Designing a minibinder for a Steinernema BIR protein

The target is baculoviral IAP repeat-containing protein 5.2, from Steinernema.

Target sequence: MTSSSGENEAISEHGAFVDPKYRLMTFKDWIYDSDPAALCTSKKLAEAGFISAVTPDDPYAASCAFCLKTLEWEAHDEPEQEHKSHCPKCLFVTMMLGDAPKELTVEDSIRLIFYRYGNVNCAVFRELHKRGELFEANIRDQLEKLTKNLQ

Starting binder: DNNDKDPGTATGRFRMPAKKQLFIRGVAFIKRAVRERLPKLSKKLQKKIIKKLIKQLIKVVKQ

Computed backbone of the complex, before any changes:
Amino acid sequence: MTSSSGENEAISEHGAFVDPKYRLMTFKDWIYDSDPAALCTSKKLAEAGFISAVTPDDPYAASCAFCLKTLEWEAHDEPEQEHKSHCPKCLFVTMMLGDAPKELTVEDSIRLIFYRYGNVNCAVFRELHKRGELFEANIRDQLEKLTKNLQ
Amino acid sequence: DNNDKDPGTATGRFRMPAKKQLFIRGVAFIKRAVRERLPKLSKKLQKKIIKKLIKQLIKVVKQ
């Protein structure tokens, strides 16, 4: 792959999760790995495109590394089927989770990297917009109160 | 450090250009809002209010 500034940055920042081994490594003491009856093991989650989203308040969360959808898992959930049903338009689902096994090409890897890159950036800009709206509402309220006090 | 978490987003930290954009947008909003809602105050007093509100904006940008 020949280097360009934009492609190198996207690959270095978002490329690791194309490899299911790196998705698997995000699961640390996943709660369902100790349950022999559970279907949503960390291995199955990683194979289905997920990475850990566990927090102290939510030990059951895992998110798709590509579409970023976060799901809370139950023992009998089948990761591939849950990903397909909840996120039918996710590029990983349409590209990799069909009826036949698919080997990832270099082109497919680049498509997944840029898909994740776009989704991460959209999430950042959505949060920025939310913060801006909340700040502006607060300023309007402060100025309204100040205007009344000056009258 | 190994305990440093980014609580600001589920997918990572805000990039520096995004925080700068939020700041620039916020300053423009503050100046416009003060001019439109408090036009009868002196320019000196308007500037004092703008400075105070910009300090609040800085806290929001750092969240």

All structures and binding effects described here come from computation, not measurement.

1. Q: What does Phe14Leu + Leu22Lys do to complex formation with the target? A: Complex formation is predicted to be disfavoured. In the starting binder's first helix, Phe14 has no steady contact, while Leu22 rests against target Leu128. The variant finds no reliable pose. A charged lysine probably suits that nonpolar neighbour poorly, though either edit could be responsible.

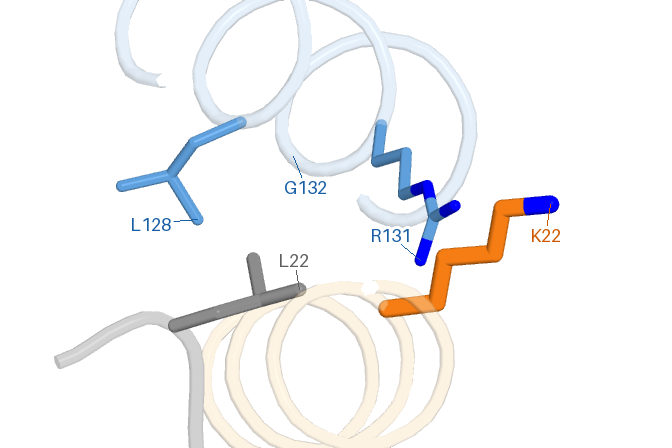
Leu22Lys, overlaid on the earlier pose, with the old side chain gray, the new one orange and target Leu128, Arg131 and Gly132 blue. Only one of the repeated predictions is pictured each time, with dashes for its possible hydrogen bonds; the description keeps to bonds found in a majority of the models.

2. Q: Could you check whether Phe29Met + Arg37Tyr gives the target a stronger partner? A: No, a weaker one is predicted. On the first helix, Phe29 lies against target Glu136, Ile139 and Arg140. Binder Arg37, though near the like charge of target Arg140, touches Leu143 and forms a salt bridge with Glu144. Giving up both a ring and a charge pair may explain why the variant's placement is uncertain.

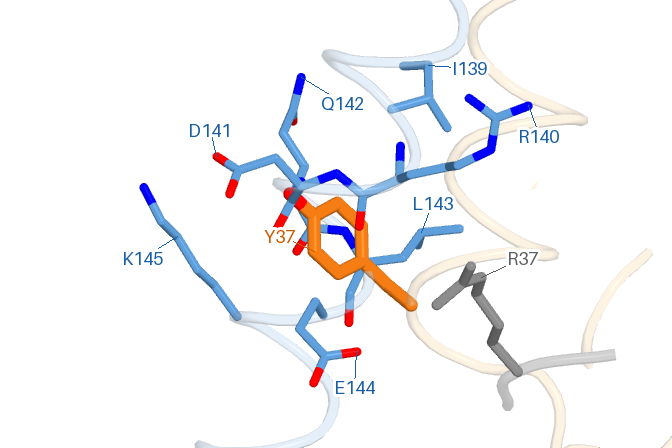
Arg37Tyr, overlaid on the earlier pose, near target Arg140, Leu143 and Glu144.

3. Q: Is the Gln56Phe variant a stronger or weaker binder than the running best? A: Weaker, by prediction. Gln56, on the second helix, leans on target Phe135 and hydrogen-bonds to target Gln142. Phenylalanine cannot make that bond, and no dependable pose emerges, which suggests that the polar tip matters.

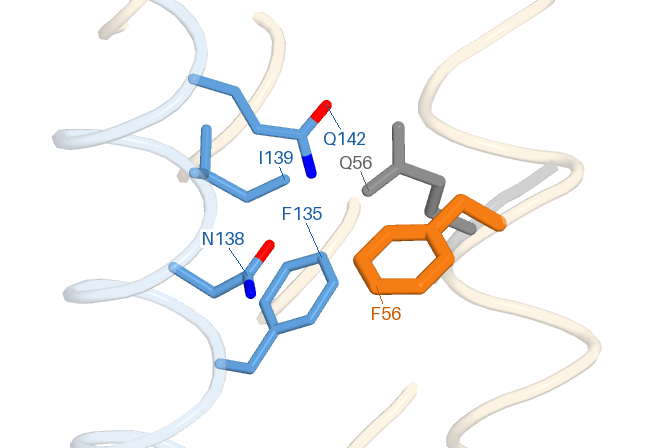
Gln56Phe beside target Phe135, Asn138, Ile139 and Gln142.

4. Q: If the running best acquired Gly26Phe + Ile49Asp, which way would binding move? A: Downward, the prediction says. Gly26 in the first helix has no steady contact, and Ile49 in the second only grazes target Leu146. These sparse contacts do not explain the loss of a clear pose. The ring may lack room, or the aspartate may sit badly among nonpolar groups.

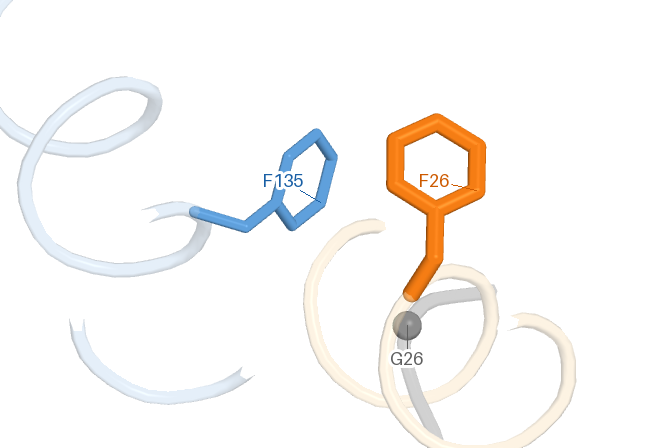
Gly26Phe, overlaid on the earlier pose, near target Phe135.

5. Q: How does Phe29Asp + Leu53Tyr affect complex formation? A: It is predicted to be disfavoured. Phe29 and the second helix's Leu53 both cover target Ile139, and the variant cannot be placed with confidence. Aspartate offers little nonpolar surface and could repel target Glu136, but its effect cannot be separated from the tyrosine's.

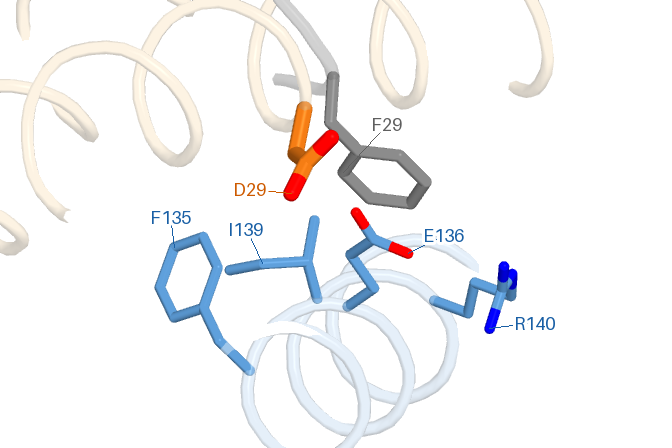
Phe29Asp, overlaid on the earlier pose, near target Phe135, Glu136, Ile139 and Arg140.

6. Q: Does Phe29Leu give the target a stronger partner? A: No, the modelled partner is weaker. Leucine stays hydrophobic, yet no convincing pose replaces the one in which Phe29 spans target Glu136, Ile139 and Arg140. This edit stands alone, so we can infer that the broad ring matters, consistent with the methionine and aspartate variants.

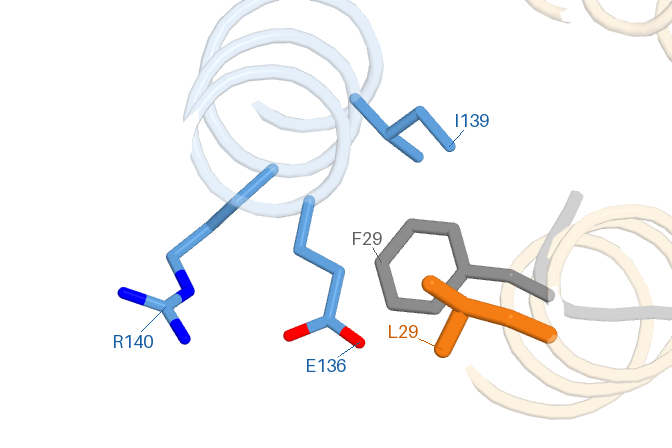
Phe29Leu beside target Glu136, Ile139 and Arg140.

7. Q: Is Leu57Trp stronger or weaker than the running best? A: It is computed to be weaker. Leu57, in the second helix, sits against target Phe135, whereas tryptophan leaves the binding arrangement unresolved. Its larger, rigid ring system may not fit where leucine does.

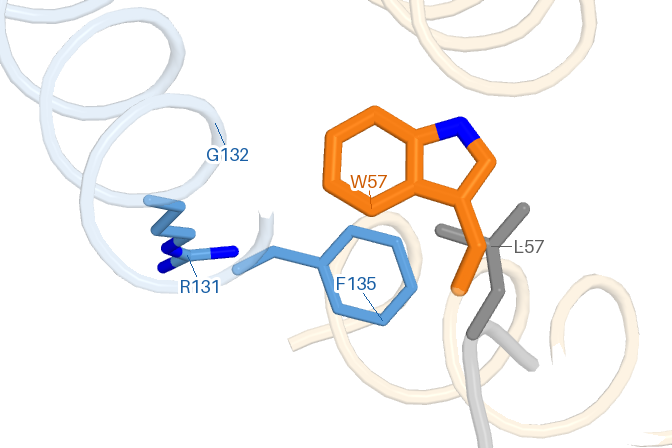
Leu57Trp beside target Arg131, Gly132 and Phe135.

8. Q: Suppose the running best acquires Arg15Asn + Ala18Val: where does binding go? A: Probably nowhere; predicted binding stays about flat. In the first helix, position 15 has no steady contact before or after. Ala18 only brushes target Leu128, while valine settles against it and the pose shifts. The added contact brings no net gain, and the starting design remains the running best.

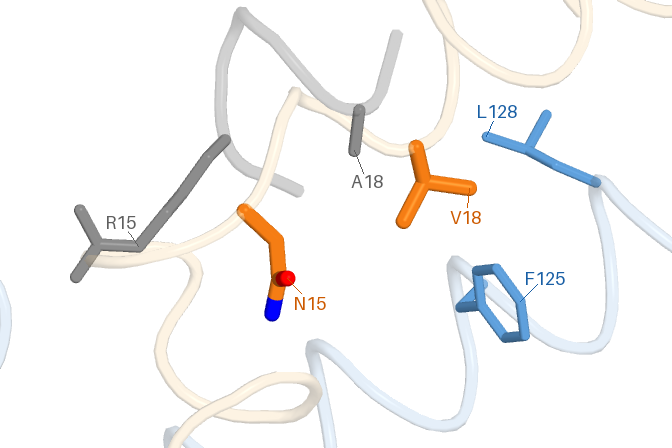
Arg15Asn + Ala18Val near target Phe125 and Leu128, with the old binder overlaid on the new pose.

9. Q: What happens to complex formation with Ala10Val? A: It is predicted to be favoured, and this becomes the running best. Neither alanine nor valine holds a steady target contact from this spot at the start of the first helix. The pose shifts, so the benefit may be indirect; the residue's own contacts do not explain it.

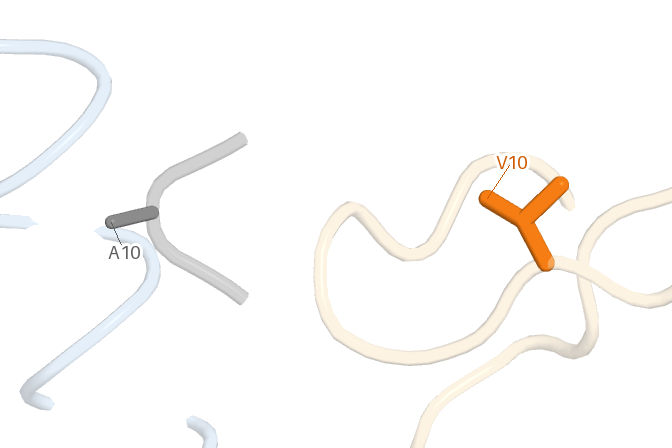
Ala10Val, with the old binder overlaid on the new pose and no target residue close enough to draw.

10. Q: Could Leu22His + Ala33Thr give the target a stronger partner? A: No, a much weaker one is expected. Both sites lie on the first helix, with Leu22 against target Leu128 and Ala33 just reaching target Leu143. The variant has no trustworthy pose. Each edit adds polarity beside a target leucine, a plausible cost that we cannot assign to either alone.

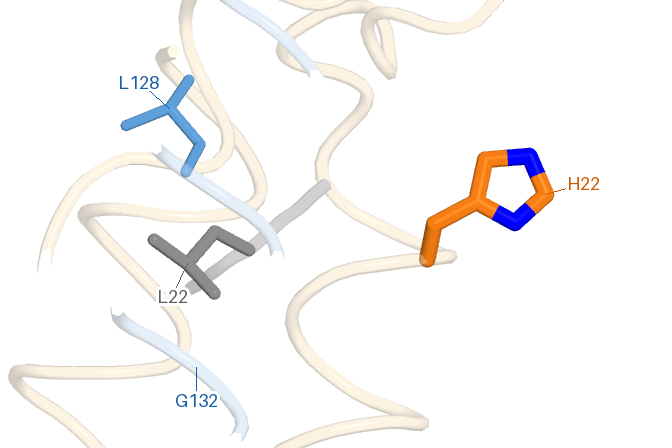
Leu22His, overlaid on the earlier pose, near target Leu128 and Gly132.

11. Q: Is Leu22Val + Leu38Met stronger or weaker than the running best? A: Far weaker, as modelled. Leu22 meets target Leu128, and Leu38, in the loop between the binder's helices, meets target Leu146. Both replacements are nonpolar, yet the pose becomes uncertain. Leucine's shape may matter, although position 22 has never been edited alone.

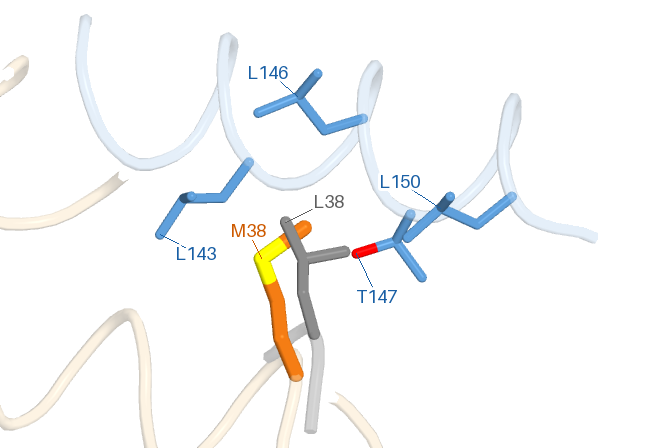
Leu38Met beside target Leu143, Leu146, Thr147 and Leu150.

12. Q: If the running best took on Arg37Val, which way would binding move? A: Downward, according to the prediction. Arg37 now lies against target Leu143, still close to target Arg140. Valine removes that possible repulsion, but no secure pose results. Perhaps arginine's long, flexible chain matters more than the unfavourable charge.

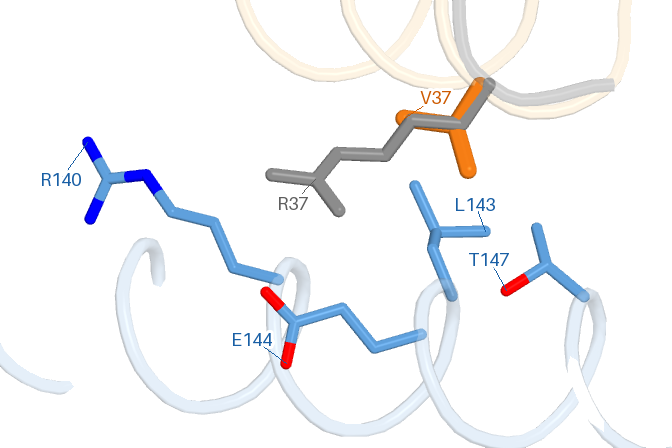
Arg37Val beside target Arg140, Leu143, Glu144 and Thr147.

13. Q: What does Ala18Leu + Leu53Phe do to complex formation? A: It is predicted to be favoured, and both edits join the running best. Where Ala18 skims target Leu128, leucine engages target Phe125 and Leu128. Phe53 keeps Leu53's contact with target Ile139 and extends to Gln142 and Leu143. As the pose shifts, binder Leu38 moves from target Leu146 to Leu143, binder Val34 leaves Leu143, and binder Arg37 moves away from target Arg140. Fuller nonpolar coverage is a likely reason, with neither edit isolated.

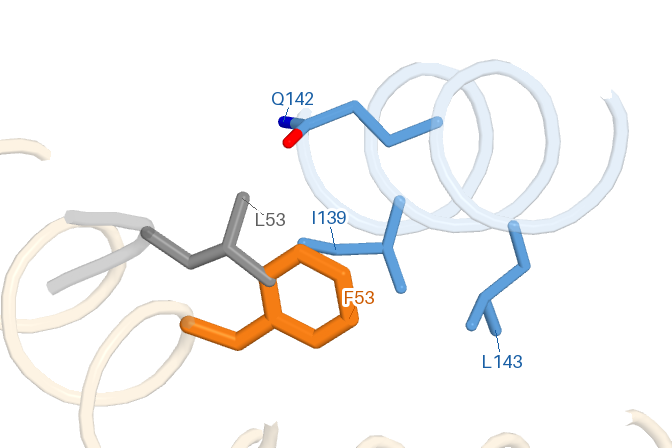
Leu53Phe beside target Ile139, Gln142 and Leu143.

14. Q: Does Leu18Asn + Arg37Glu give the target a stronger partner? A: No, the prediction is for a far weaker one. Leu18 covers target Phe125 and Leu128, and Arg37 touches target Leu143; the variant has no well-defined pose. Asparagine is probably a poor match for that hydrophobic patch. Glutamate might attract target Arg140 but could also repel target Glu144, so either edit may contribute.

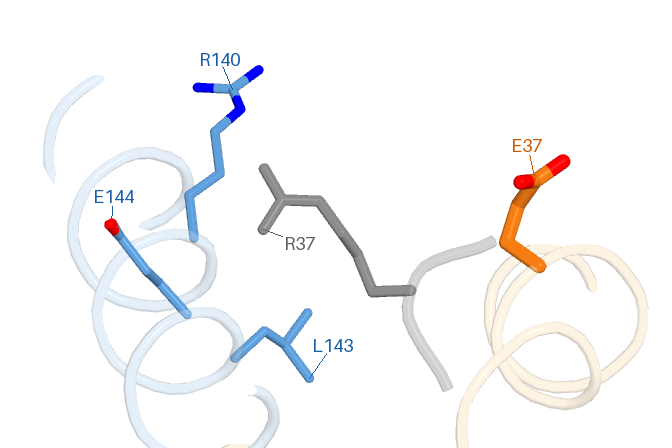
Arg37Glu, overlaid on the earlier pose, near target Arg140, Leu143 and Glu144.

15. Q: Is Asn2Arg + Phe29Leu stronger or weaker than the running best? A: Much weaker, by computation, with no reliable placement. Asn2, in the binder's N-terminal tail, has no steady contact, while Phe29 still spans target Glu136, Ile139 and Arg140. Phe29Leu lowers predicted binding on its own in trial 6, making it the likelier cause.

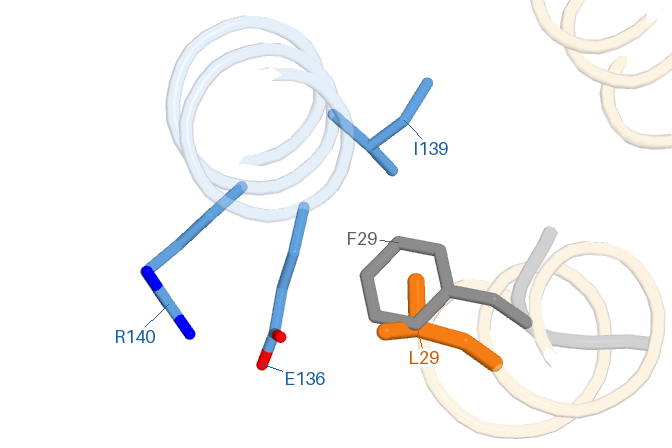
Phe29Leu beside target Glu136, Ile139 and Arg140.

16. Q: Suppose the running best acquires Pro17Lys + Val27Thr: which way does binding move? A: Sharply upward in the prediction, and both edits are carried forward. Neither first-helix position has a steady target contact before or after. Elsewhere, binder Thr9 comes to rest on target Glu13, while binder Val10 meets target Glu9 and makes a backbone hydrogen bond with Glu13. Proline disrupts helices, so replacing it may let this end of the binder lie against the target, though Val27Thr could also contribute.

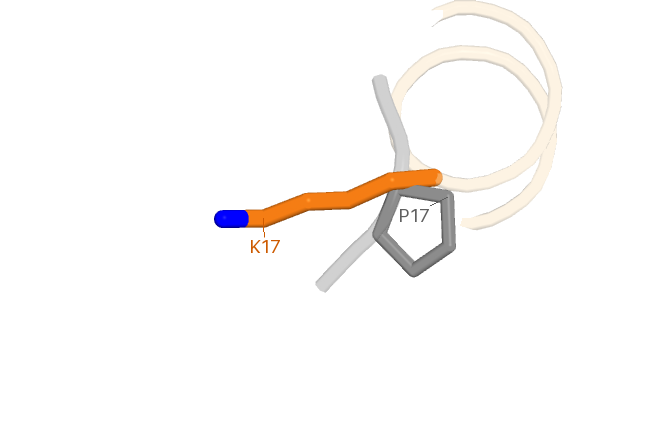
Pro17Lys, with no target residue close enough to draw.

17. Q: How does Asn2Gln affect complex formation? A: It is predicted to leave it essentially unaffected, and the running best stays as it is. Neither amide holds a steady target contact from the tail, so a slightly longer side chain probably has little to act on.

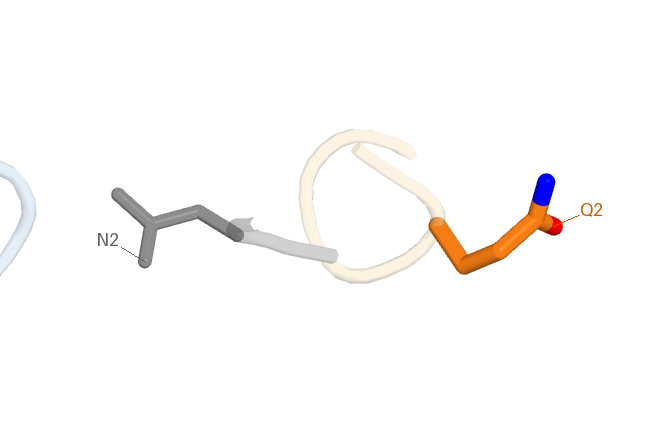
Asn2Gln, with the old binder overlaid on the new pose and no target residue close enough to draw.

The best design overall comes from trial 16 and carries Ala10Val + Pro17Lys + Ala18Leu + Val27Thr + Leu53Phe. It has a confidently modelled interface and is predicted to bind far better than the start.

Final binder: DNNDKDPGTVTGRFRMKLKKQLFIRGTAFIKRAVRERLPKLSKKLQKKIIKKFIKQLIKVVKQ

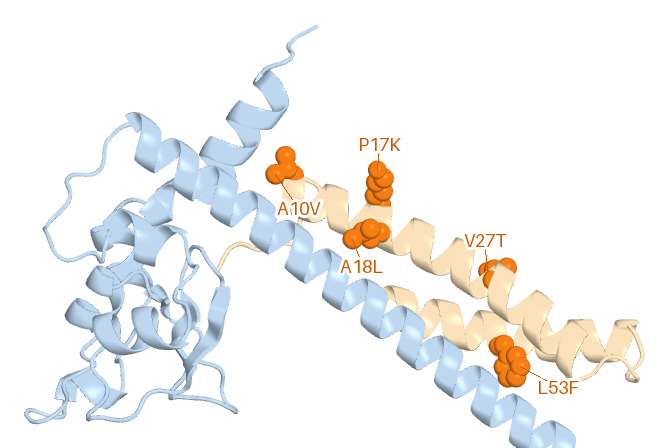
The final complex, with the target pale blue, the binder pale orange and the side chains that differ from the start as orange spheres.

What does this target want? The predictions favour nonpolar coverage along its long C-terminal helical surface. At the centre, binder Phe29 and Phe53 share target Ile139, while binder Ile30, Leu57 and Val60 gather around target Phe135. To one side, binder Phe14 meets target Asn121 and Val124, and binder Leu18 covers Val124, Phe125 and Leu128. To the other, binder Leu38 and Leu41 meet target Leu143 and Leu150.

Polar contacts complete the modelled interface. Binder Gln56 hydrogen-bonds to target Gln142, and the binder's C-terminal end makes backbone hydrogen bonds with target Arg131. Binder Val10 and Thr11 engage target Glu13, while binder Asp1, Arg13 and Arg15 form salt bridges with target Arg116, Glu9 and Glu127, respectively.

Single edits argue for valine at binder position 10, phenylalanine at 29, glutamine at 56 and leucine at 57. Paired edits support leucine at 18, phenylalanine at 53 and a helix free of proline at 17. The predictions also favour leaving Leu22 and Arg37 alone: every variant replacing either fares worse, although neither holds a steady contact in the final complex. They weigh against shrinking the ring at 29, putting bulky aromatics at 56 or 57 and, less certainly, placing polar side chains against target Phe125 and Leu128.